A lone phenylalanine is the only aromatic residue in the largely helical site on this target, a plasmid stabilization system protein from Planctomycetota. The binder was a nanobody, numbered here sequentially along its chain. All structures and effects came from calculation, and none was measured in an experiment.

Target sequence: MNYQVRVLAKARRDLESILRYIALKSPAGAARLLGRFQAEMKRLEREPYASAVAPEADEVGEEVRHALFRTRAGRTYRAIFVIVGEEVRILRVRGSGQPPVRDWELKE

Starting nanobody: QVQLQESGGGLVQPGGSLRLSCAASGDIDSIMLLGWYRQSPGKQRELVATITSSGHTYHVYSVKGRFTISRENAKNAWYLQMNSLKPEDTGVYYCHAASLLDPNSWGQGTQVTVSS

This is the structural model for those sequences.
């Protein structure tokens, strides 16, 4: 079964901010991170349930999951998503050291 | 799903200037990072400059102060202004776009030749 991955507006802005920060010192690193994100979105088209339930699920009372992707330097990022029917909706993107996303930050 | 077309290359004497253009079509709103690369004879393709979708720019040390990447507001076009050109700037210049969900997109390239 194939899912349709949709990257929602807040997630796009999160990723843009991360890429802007990385590109200040490593444009090649920014391009590499985006490629890792793209590869992970491809995996979610096929196996979104293989991703673990995210810590945010406790507060929101919903099955929020996260897909991990990382740069060569070992920094890990989390694409926070939900599955709705045949859609995988990417709600937010965070660095692994940031606090859990609050319930109101997951709304469009 | 982004198509790129470069233009503006040519033959120029040392110290001269050229302005390269990159016209984009397709899913342009998905572009997160756009770059100019060049391939000199006998060498691998190398980064020259990048610009993010938010407008933040970066230039490699060898061109900093001489080249400027920019984009035109309300147009689907990006530019590389190249001043104080040197023979070592000779090569094929490529526009590159990295999009949100799509693989990397490349233009066909435009030749820049700096020769006395």
């Amino acid at each position: 079964m194939n899912y349709q991955v949709r990257v929602l507006a807040k997630a796009r802005r999160d990723l843009e901010s991360i890429l802007r920060y990385i590109a200040l010192k490593s444009p090649a690193g920014a391009a590499r991170l985006l490629g890792r994100f793209q590869a992970e979105m491809k995996r979610l088209e096929r196996e979104p349930y293989a991703s673990a339930v995210a810590p945010e699920a406790d507060e929101v009372g919903e099955e929020v999951r996260h897909a991990l992707f990382r740069t060569r330097a070992g920094r890990t990022y989390r694409a926070i998503f939900v599955i709705v029917g045949e859609e995988v909706r990417i709600l937010r993107v965070r660095g692994s050291g940031q606090p859990p996303v609050r319930d109101w930050e997951l709304k469009e | 799903q982004v198509q790129l077309q470069e233009s503006g290359g040519g033959l120029v004497q040392p110290g001269g200037s050229l302005r390269l253009s990159c016209a984009a079509s397709g899913d342009i709103d998905s572009i997160m990072l756009l770059g100019w690369y060049r391939q000199s004879p006998g060498k691998q393709r190398e980064l020259v400059a990048t610009i993010t979708s938010s407008g933040h720019t970066y230039h490699v040390y060898s061109v900093k102060g001489r080249f400027t990447i920019s984009r035109e507001n309300a147009k689907n076009a990006w530019y590389l202004q190249m001043n104080s050109l040197k023979p070592e700037d000779t090569g094929v210049y490529y526009c590159h776009a990295a999009s949100l969900l799509d693989p990397n997109s490349w233009g066909q390239g435009t030749q820049v030749t700096v020769s006395s």

At the start, CDR1 lay against the target's Arg12, Leu15, Glu16, Leu19 and Leu34, among others, and CDR2 met its Glu16, Arg20 and Pro27. CDR3 packed on the target's Val7, Phe37 and Met41 and made backbone hydrogen bonds to Gln38.

The first variant combined S53G and A98L. The binder's Ser53 had hydrogen-bonded to the target's Glu16, while Ala98 in CDR3 only grazed Leu34. Computed binding went up, and both mutations were kept. Gly53 gave up the hydrogen bond, but Leu98 packed on the target's Ala30 and Ala31. Alanines leave room on a helix surface, and filling it may have outweighed the lost bond.

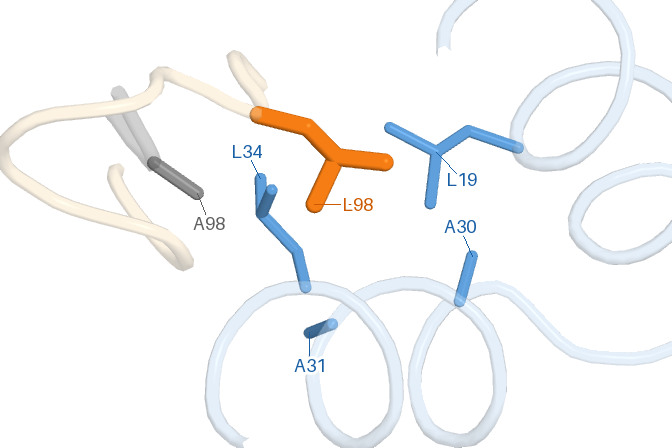
A98L is shown with the old side chain in gray, the new one in orange and the target's Leu19, Ala30, Ala31 and Leu34 in blue. These views use one predicted model apiece and draw its polar contacts as dashes; some don't hold up in repeat predictions, and the text doesn't count them.

G53S and Y58H were then made in CDR2, where Gly53 brushed the target's Glu16 and Tyr58 rested on Leu24. The calculation disfavored the pair, and it was dropped. Ser53 recovered its hydrogen bond and His58 still met Leu24, but CDR3 lost contacts with the target's Leu34 and Ala31. A smaller, more polar ring may cover leucine less well.

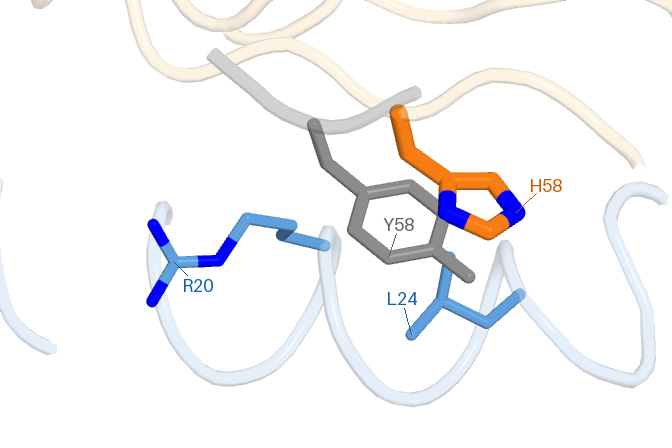
Y58H is shown beside the target's Arg20 and Leu24.

The next variant carried I31F and D102E. The binder's Ile31 bonded through its backbone to the target's Arg12, and Asp102 lay at the edge of Gln38. The variant was computed to be unfavorable. Phe31 kept the backbone bond, whereas Glu102 found no stable partner. Neither larger side chain added a contact of its own.

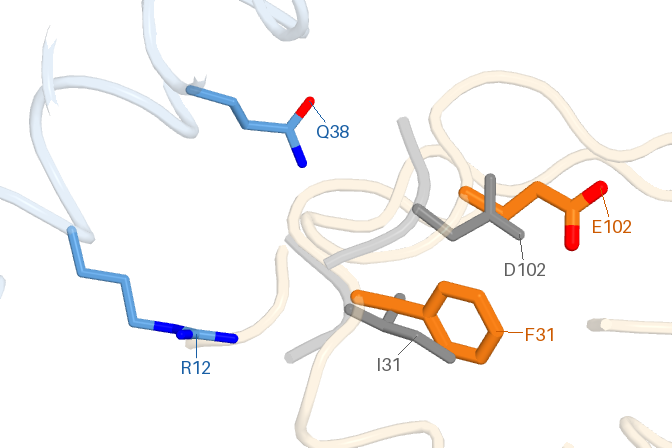
I31F and D102E are shown with the target's Arg12 and Gln38.

T52S and P103Y altered a threonine that packed on the target's Glu16 and Arg20 and a proline that packed on Leu34 and Gln38. By the model, this variant was less likely to bind. Ser52, a methyl group shorter, lost Arg20, while Tyr103 added the target's Gly35. Removing proline may also have loosened CDR3.

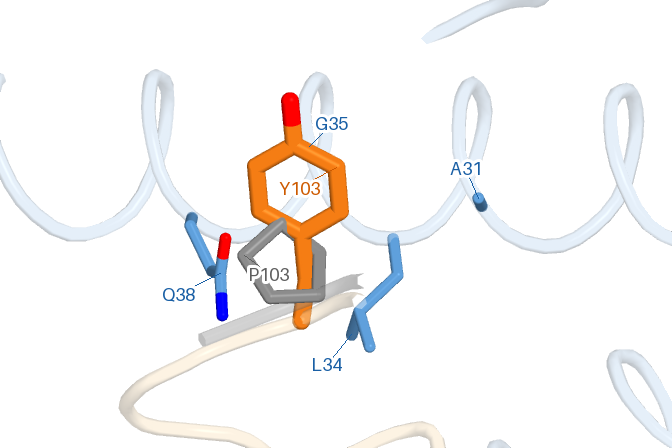
P103Y is shown near the target's Ala31, Leu34, Gly35 and Gln38.

I31V was paired with N104A, at positions that made the backbone bond to the target's Arg12 and packed on Ala31, respectively. Computed binding rose sharply, and this became the best design so far. Both contacts persisted, and the binder's Met32 and Leu98 now reached the target's Leu34, while His96 met Pro27. The smaller side chains may have let the loops settle closer, though neither was tested alone.

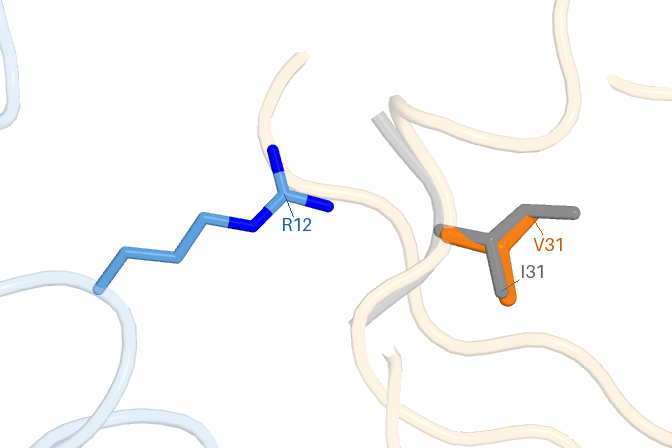
I31V is shown next to the target's Arg12.

S54N and L100V followed. The binder's Ser54 hydrogen-bonded to the target's Glu16 through both backbone and side chain, and Leu100 packed on Val7, Phe37 and Met41. The pair was predicted to be very harmful. Asn54 lost both bonds, and the shorter Val100 touched Val7 and Arg12 but missed Phe37 and Met41. Either loss could have been costly.

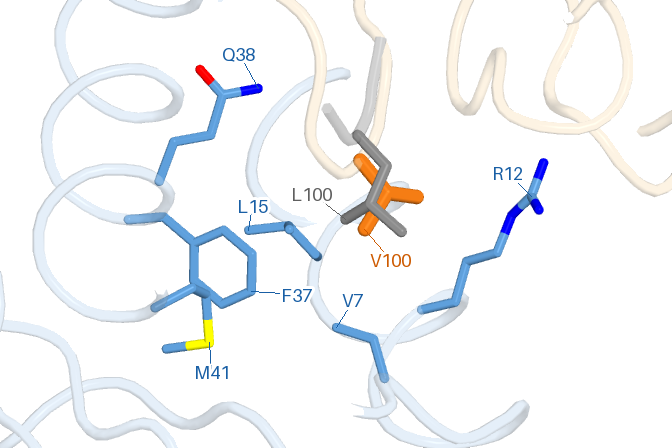
L100V is shown among the target's Val7, Arg12, Leu15, Phe37, Gln38 and Met41.

Another variant joined S30Y, at a serine that skimmed the target's Arg12, with L100F, at the leucine on Val7, Phe37 and Met41. The calculation strongly disfavored it. Tyr30 gained nothing, and Phe100 lay on Leu34, Phe37 and Gln38, away from Val7 and Met41. The rigid ring probably fitted poorly where leucine had sat.

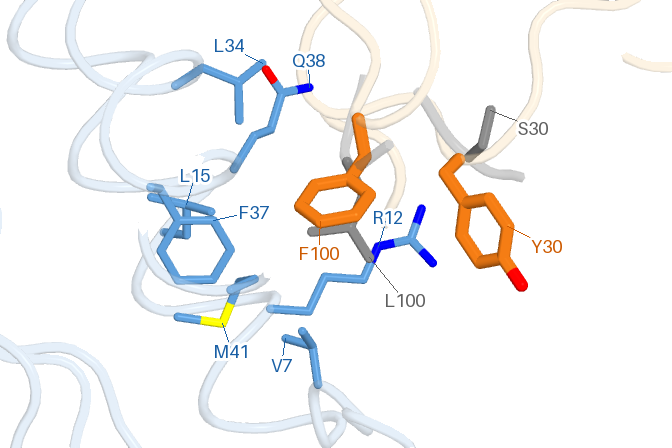
L100F and S30Y are shown with the target's Val7, Arg12, Leu34, Phe37, Gln38 and Met41.

M32N and Y58F came next. The binder's Met32 spanned the target's Arg12, Leu15, Glu16, Leu19 and Leu34, and Tyr58 leaned on Leu24. Computed binding fell steeply. Phe58 held its contact, but Asn32 retained only a faint touch on Glu16. A short, polar amide is a poor cover for three leucines, making M32N the likelier cause.

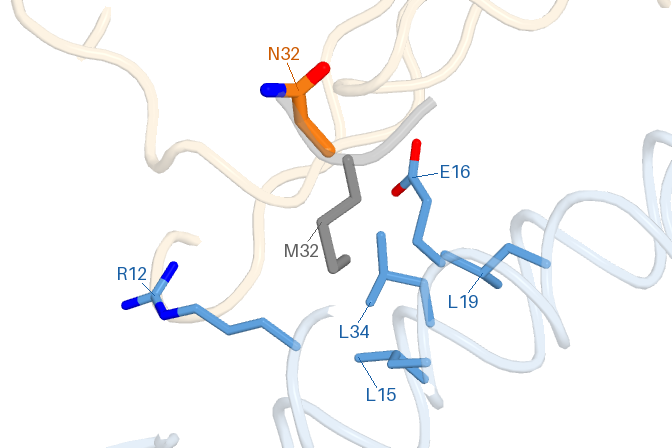
M32N is shown facing the target's Arg12, Leu15, Glu16, Leu19 and Leu34.

V31Q and A104I replaced the valine whose backbone bonded to the target's Arg12 and the alanine that sat on Ala31. This variant was computed to be highly unfavorable. Gln31 had no lasting contact, and although Ile104 stayed on Ala31, the binder's Met32 and Leu98 both left the target's Leu19. Added bulk may have displaced the loops.

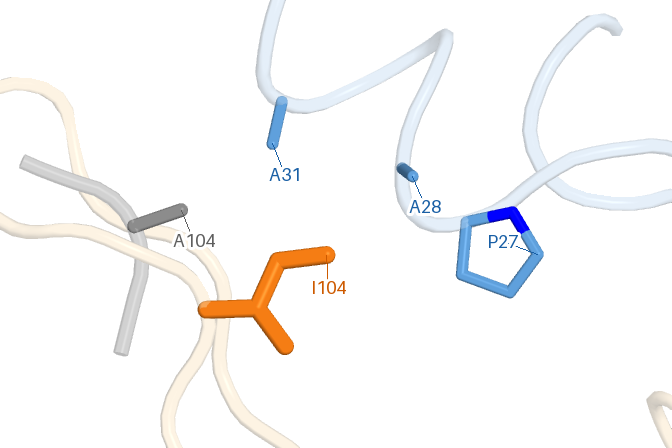
A104I is shown beside the target's Pro27, Ala28 and Ala31.

In the variant with D29E and L100S, the binder's Asp29 had made a backbone bond to the target's Arg12, and Leu100 had covered Val7, Phe37 and Met41. The model rated it much less likely to bind. Glu29 preserved its bond, and Ser100 kept a backbone bond to the target's Gln38 but lost all the packing. Serine was presumably too small and polar for that patch.

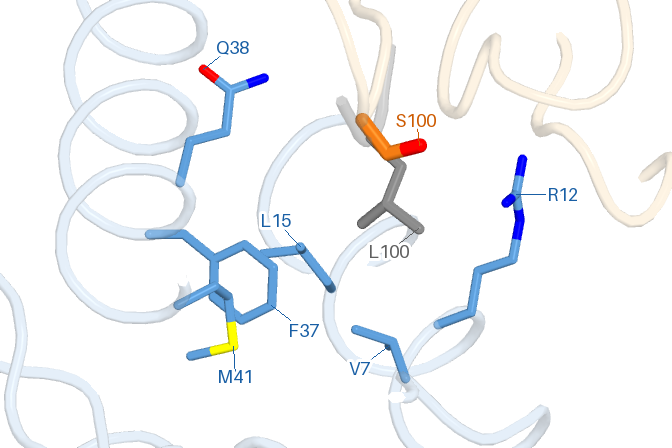
L100S is shown with the target's Val7, Phe37, Gln38 and Met41.

M32L and D102G changed the methionine lying across the target's Arg12, Leu15, Glu16, Leu19 and Leu34 and the aspartate whose backbone now bonded to Gln38. The calculation favored this variant, and both mutations were carried forward. Leu32 and Gly102 made the same contacts as their predecessors, so the contacts did not explain the gain. Leucine's lower flexibility or the removal of a charge might have contributed.

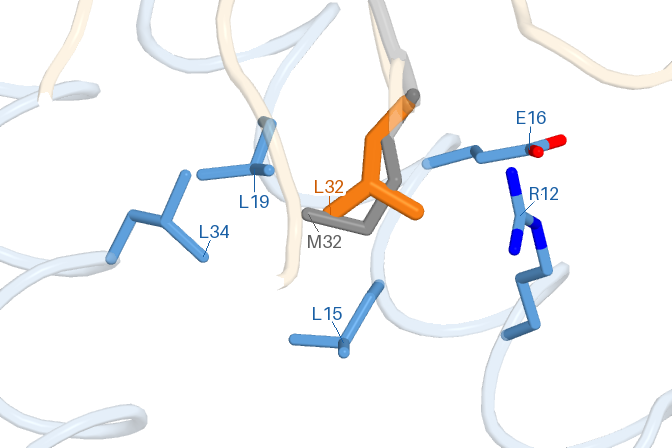
M32L is shown against the target's Arg12, Leu15, Glu16, Leu19 and Leu34.

S30A and L33N were both in CDR1, where Ser30 grazed the target's Arg12 and Leu33 packed on Arg20. Computed binding went down. Ala30 stayed peripheral, Asn33 scarcely reached Arg20, and the binder's Leu32 and Leu100 lost the target's Leu34 and Met41, respectively. Leucine may have been better suited to the nonpolar stem of the arginine.

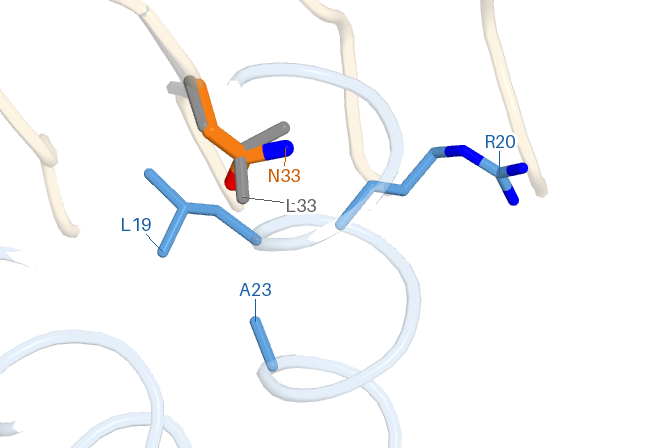
L33N is shown near the target's Leu19, Arg20 and Ala23.

D29Y and S99F put aromatic rings at two positions whose backbones bonded to the target's Arg12 and Gln38. The pair was predicted to be harmless but no real help, and was not kept. Both bonds survived, as main-chain bonds can when a side chain changes. The binder's Leu100 lost the target's Phe37 and Met41 while His96 regained Pro27, leaving the neutral result only partly explained.

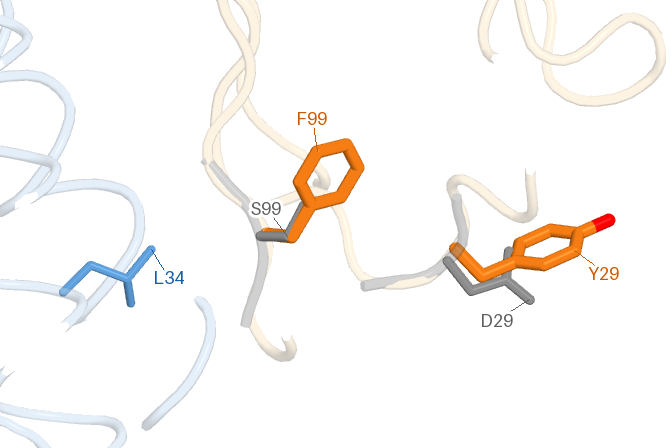
S99F and D29Y are shown with the target's Leu34.

S30Y was then combined with L98W. The binder's Ser30 only brushed the target's Arg12, whereas Leu98 packed on Leu19, Ala30, Ala31 and Leu34. The calculation weighed heavily against this variant. Tyr30 again added nothing. Trp98 gained Ala23 and Pro27 but left Leu19, and the binder's Leu32 lost Leu34. The indole was probably too large, although a cost from S30Y could not be excluded.

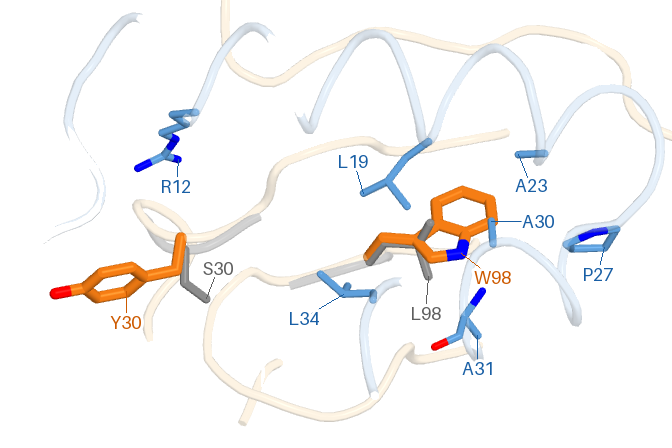
L98W and S30Y are shown with the target's Arg12, Leu19, Ala23, Pro27, Ala30, Ala31 and Leu34.

L33S and G53I replaced the leucine on the target's Arg20 and the glycine whose backbone by then bonded to Glu16. The variant was computed to be very unfavorable, and the model could not place it reliably on the target, so its contacts were unknown. Serine may have removed useful packing, or isoleucine may have crowded CDR2.

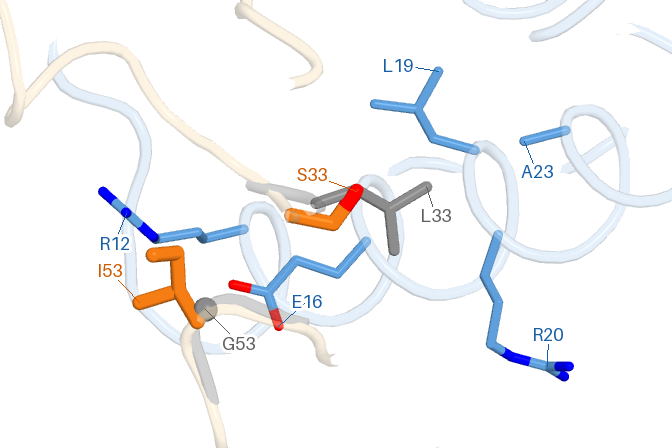
L33S and G53I are shown laid onto the earlier design's pose, near the target's Arg12, Glu16, Leu19, Arg20 and Ala23.

L33Y and L100M exchanged the leucine on the target's Arg20 and the one on Val7, Phe37 and Met41. They were predicted to be harmful. Tyr33 added Ala23, Met100 traded Met41 for Leu15, and the binder's Leu32 slipped off the target's Leu34. Both replacements could still pack, but their shapes apparently matched the surface less well.

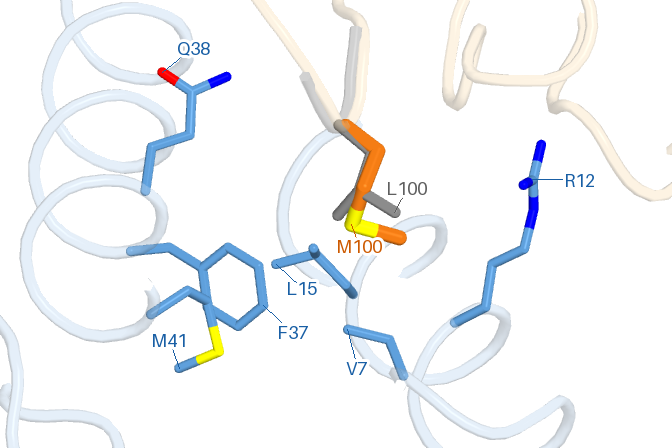
L100M is shown among the target's Val7, Arg12, Leu15, Phe37, Gln38 and Met41.

The best design overall carried I31V, M32L, S53G, A98L, D102G and N104A. Its interface was modelled with confidence, and its predicted binding was far better than that of the starting nanobody.

Final nanobody: QVQLQESGGGLVQPGGSLRLSCAASGDIDSVLLLGWYRQSPGKQRELVATITGSGHTYHVYSVKGRFTISRENAKNAWYLQMNSLKPEDTGVYYCHALSLLGPASWGQGTQVTVSS

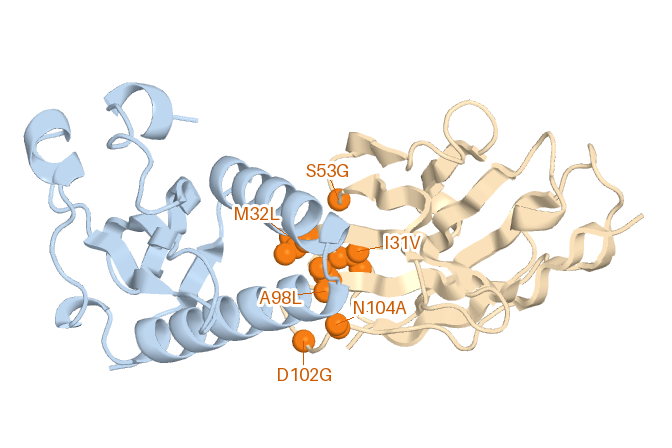
The final complex is shown with the target in pale blue, the binder in pale orange and the side chains that differ from the start as orange spheres.

The predictions favored medium-sized aliphatic side chains on this target's nonpolar surface. The binder's Leu32 covered the target's Leu15, Leu19 and Leu34, Leu98 lay over Leu19, Ala30, Ala31 and Leu34, Leu100 met Val7, Phe37 and Met41, and Leu33 rested on Arg20. Around them, the binder's Leu47 and Tyr58 packed on the target's Leu24, and Tyr37 and Trp106 on Pro27.

The polar anchors were mostly main-chain bonds, from binder positions 29 and 31 to the target's Arg12, 53 and 54 to Glu16, and 99, 100 and 102 to Gln38. The binder's Ser54 added a side-chain bond to Glu16. The calculation preferred designs with small residues at binder positions 31, 53, 102 and 104, and tolerated rings at 29 and 99. It disfavored those with short polar residues at 32, 33 or 100, aromatic bulk at 33, 98 or 100, or indeed any tested replacement for Leu100. Because every variant changed two positions, these preferences remain inferences from pairs.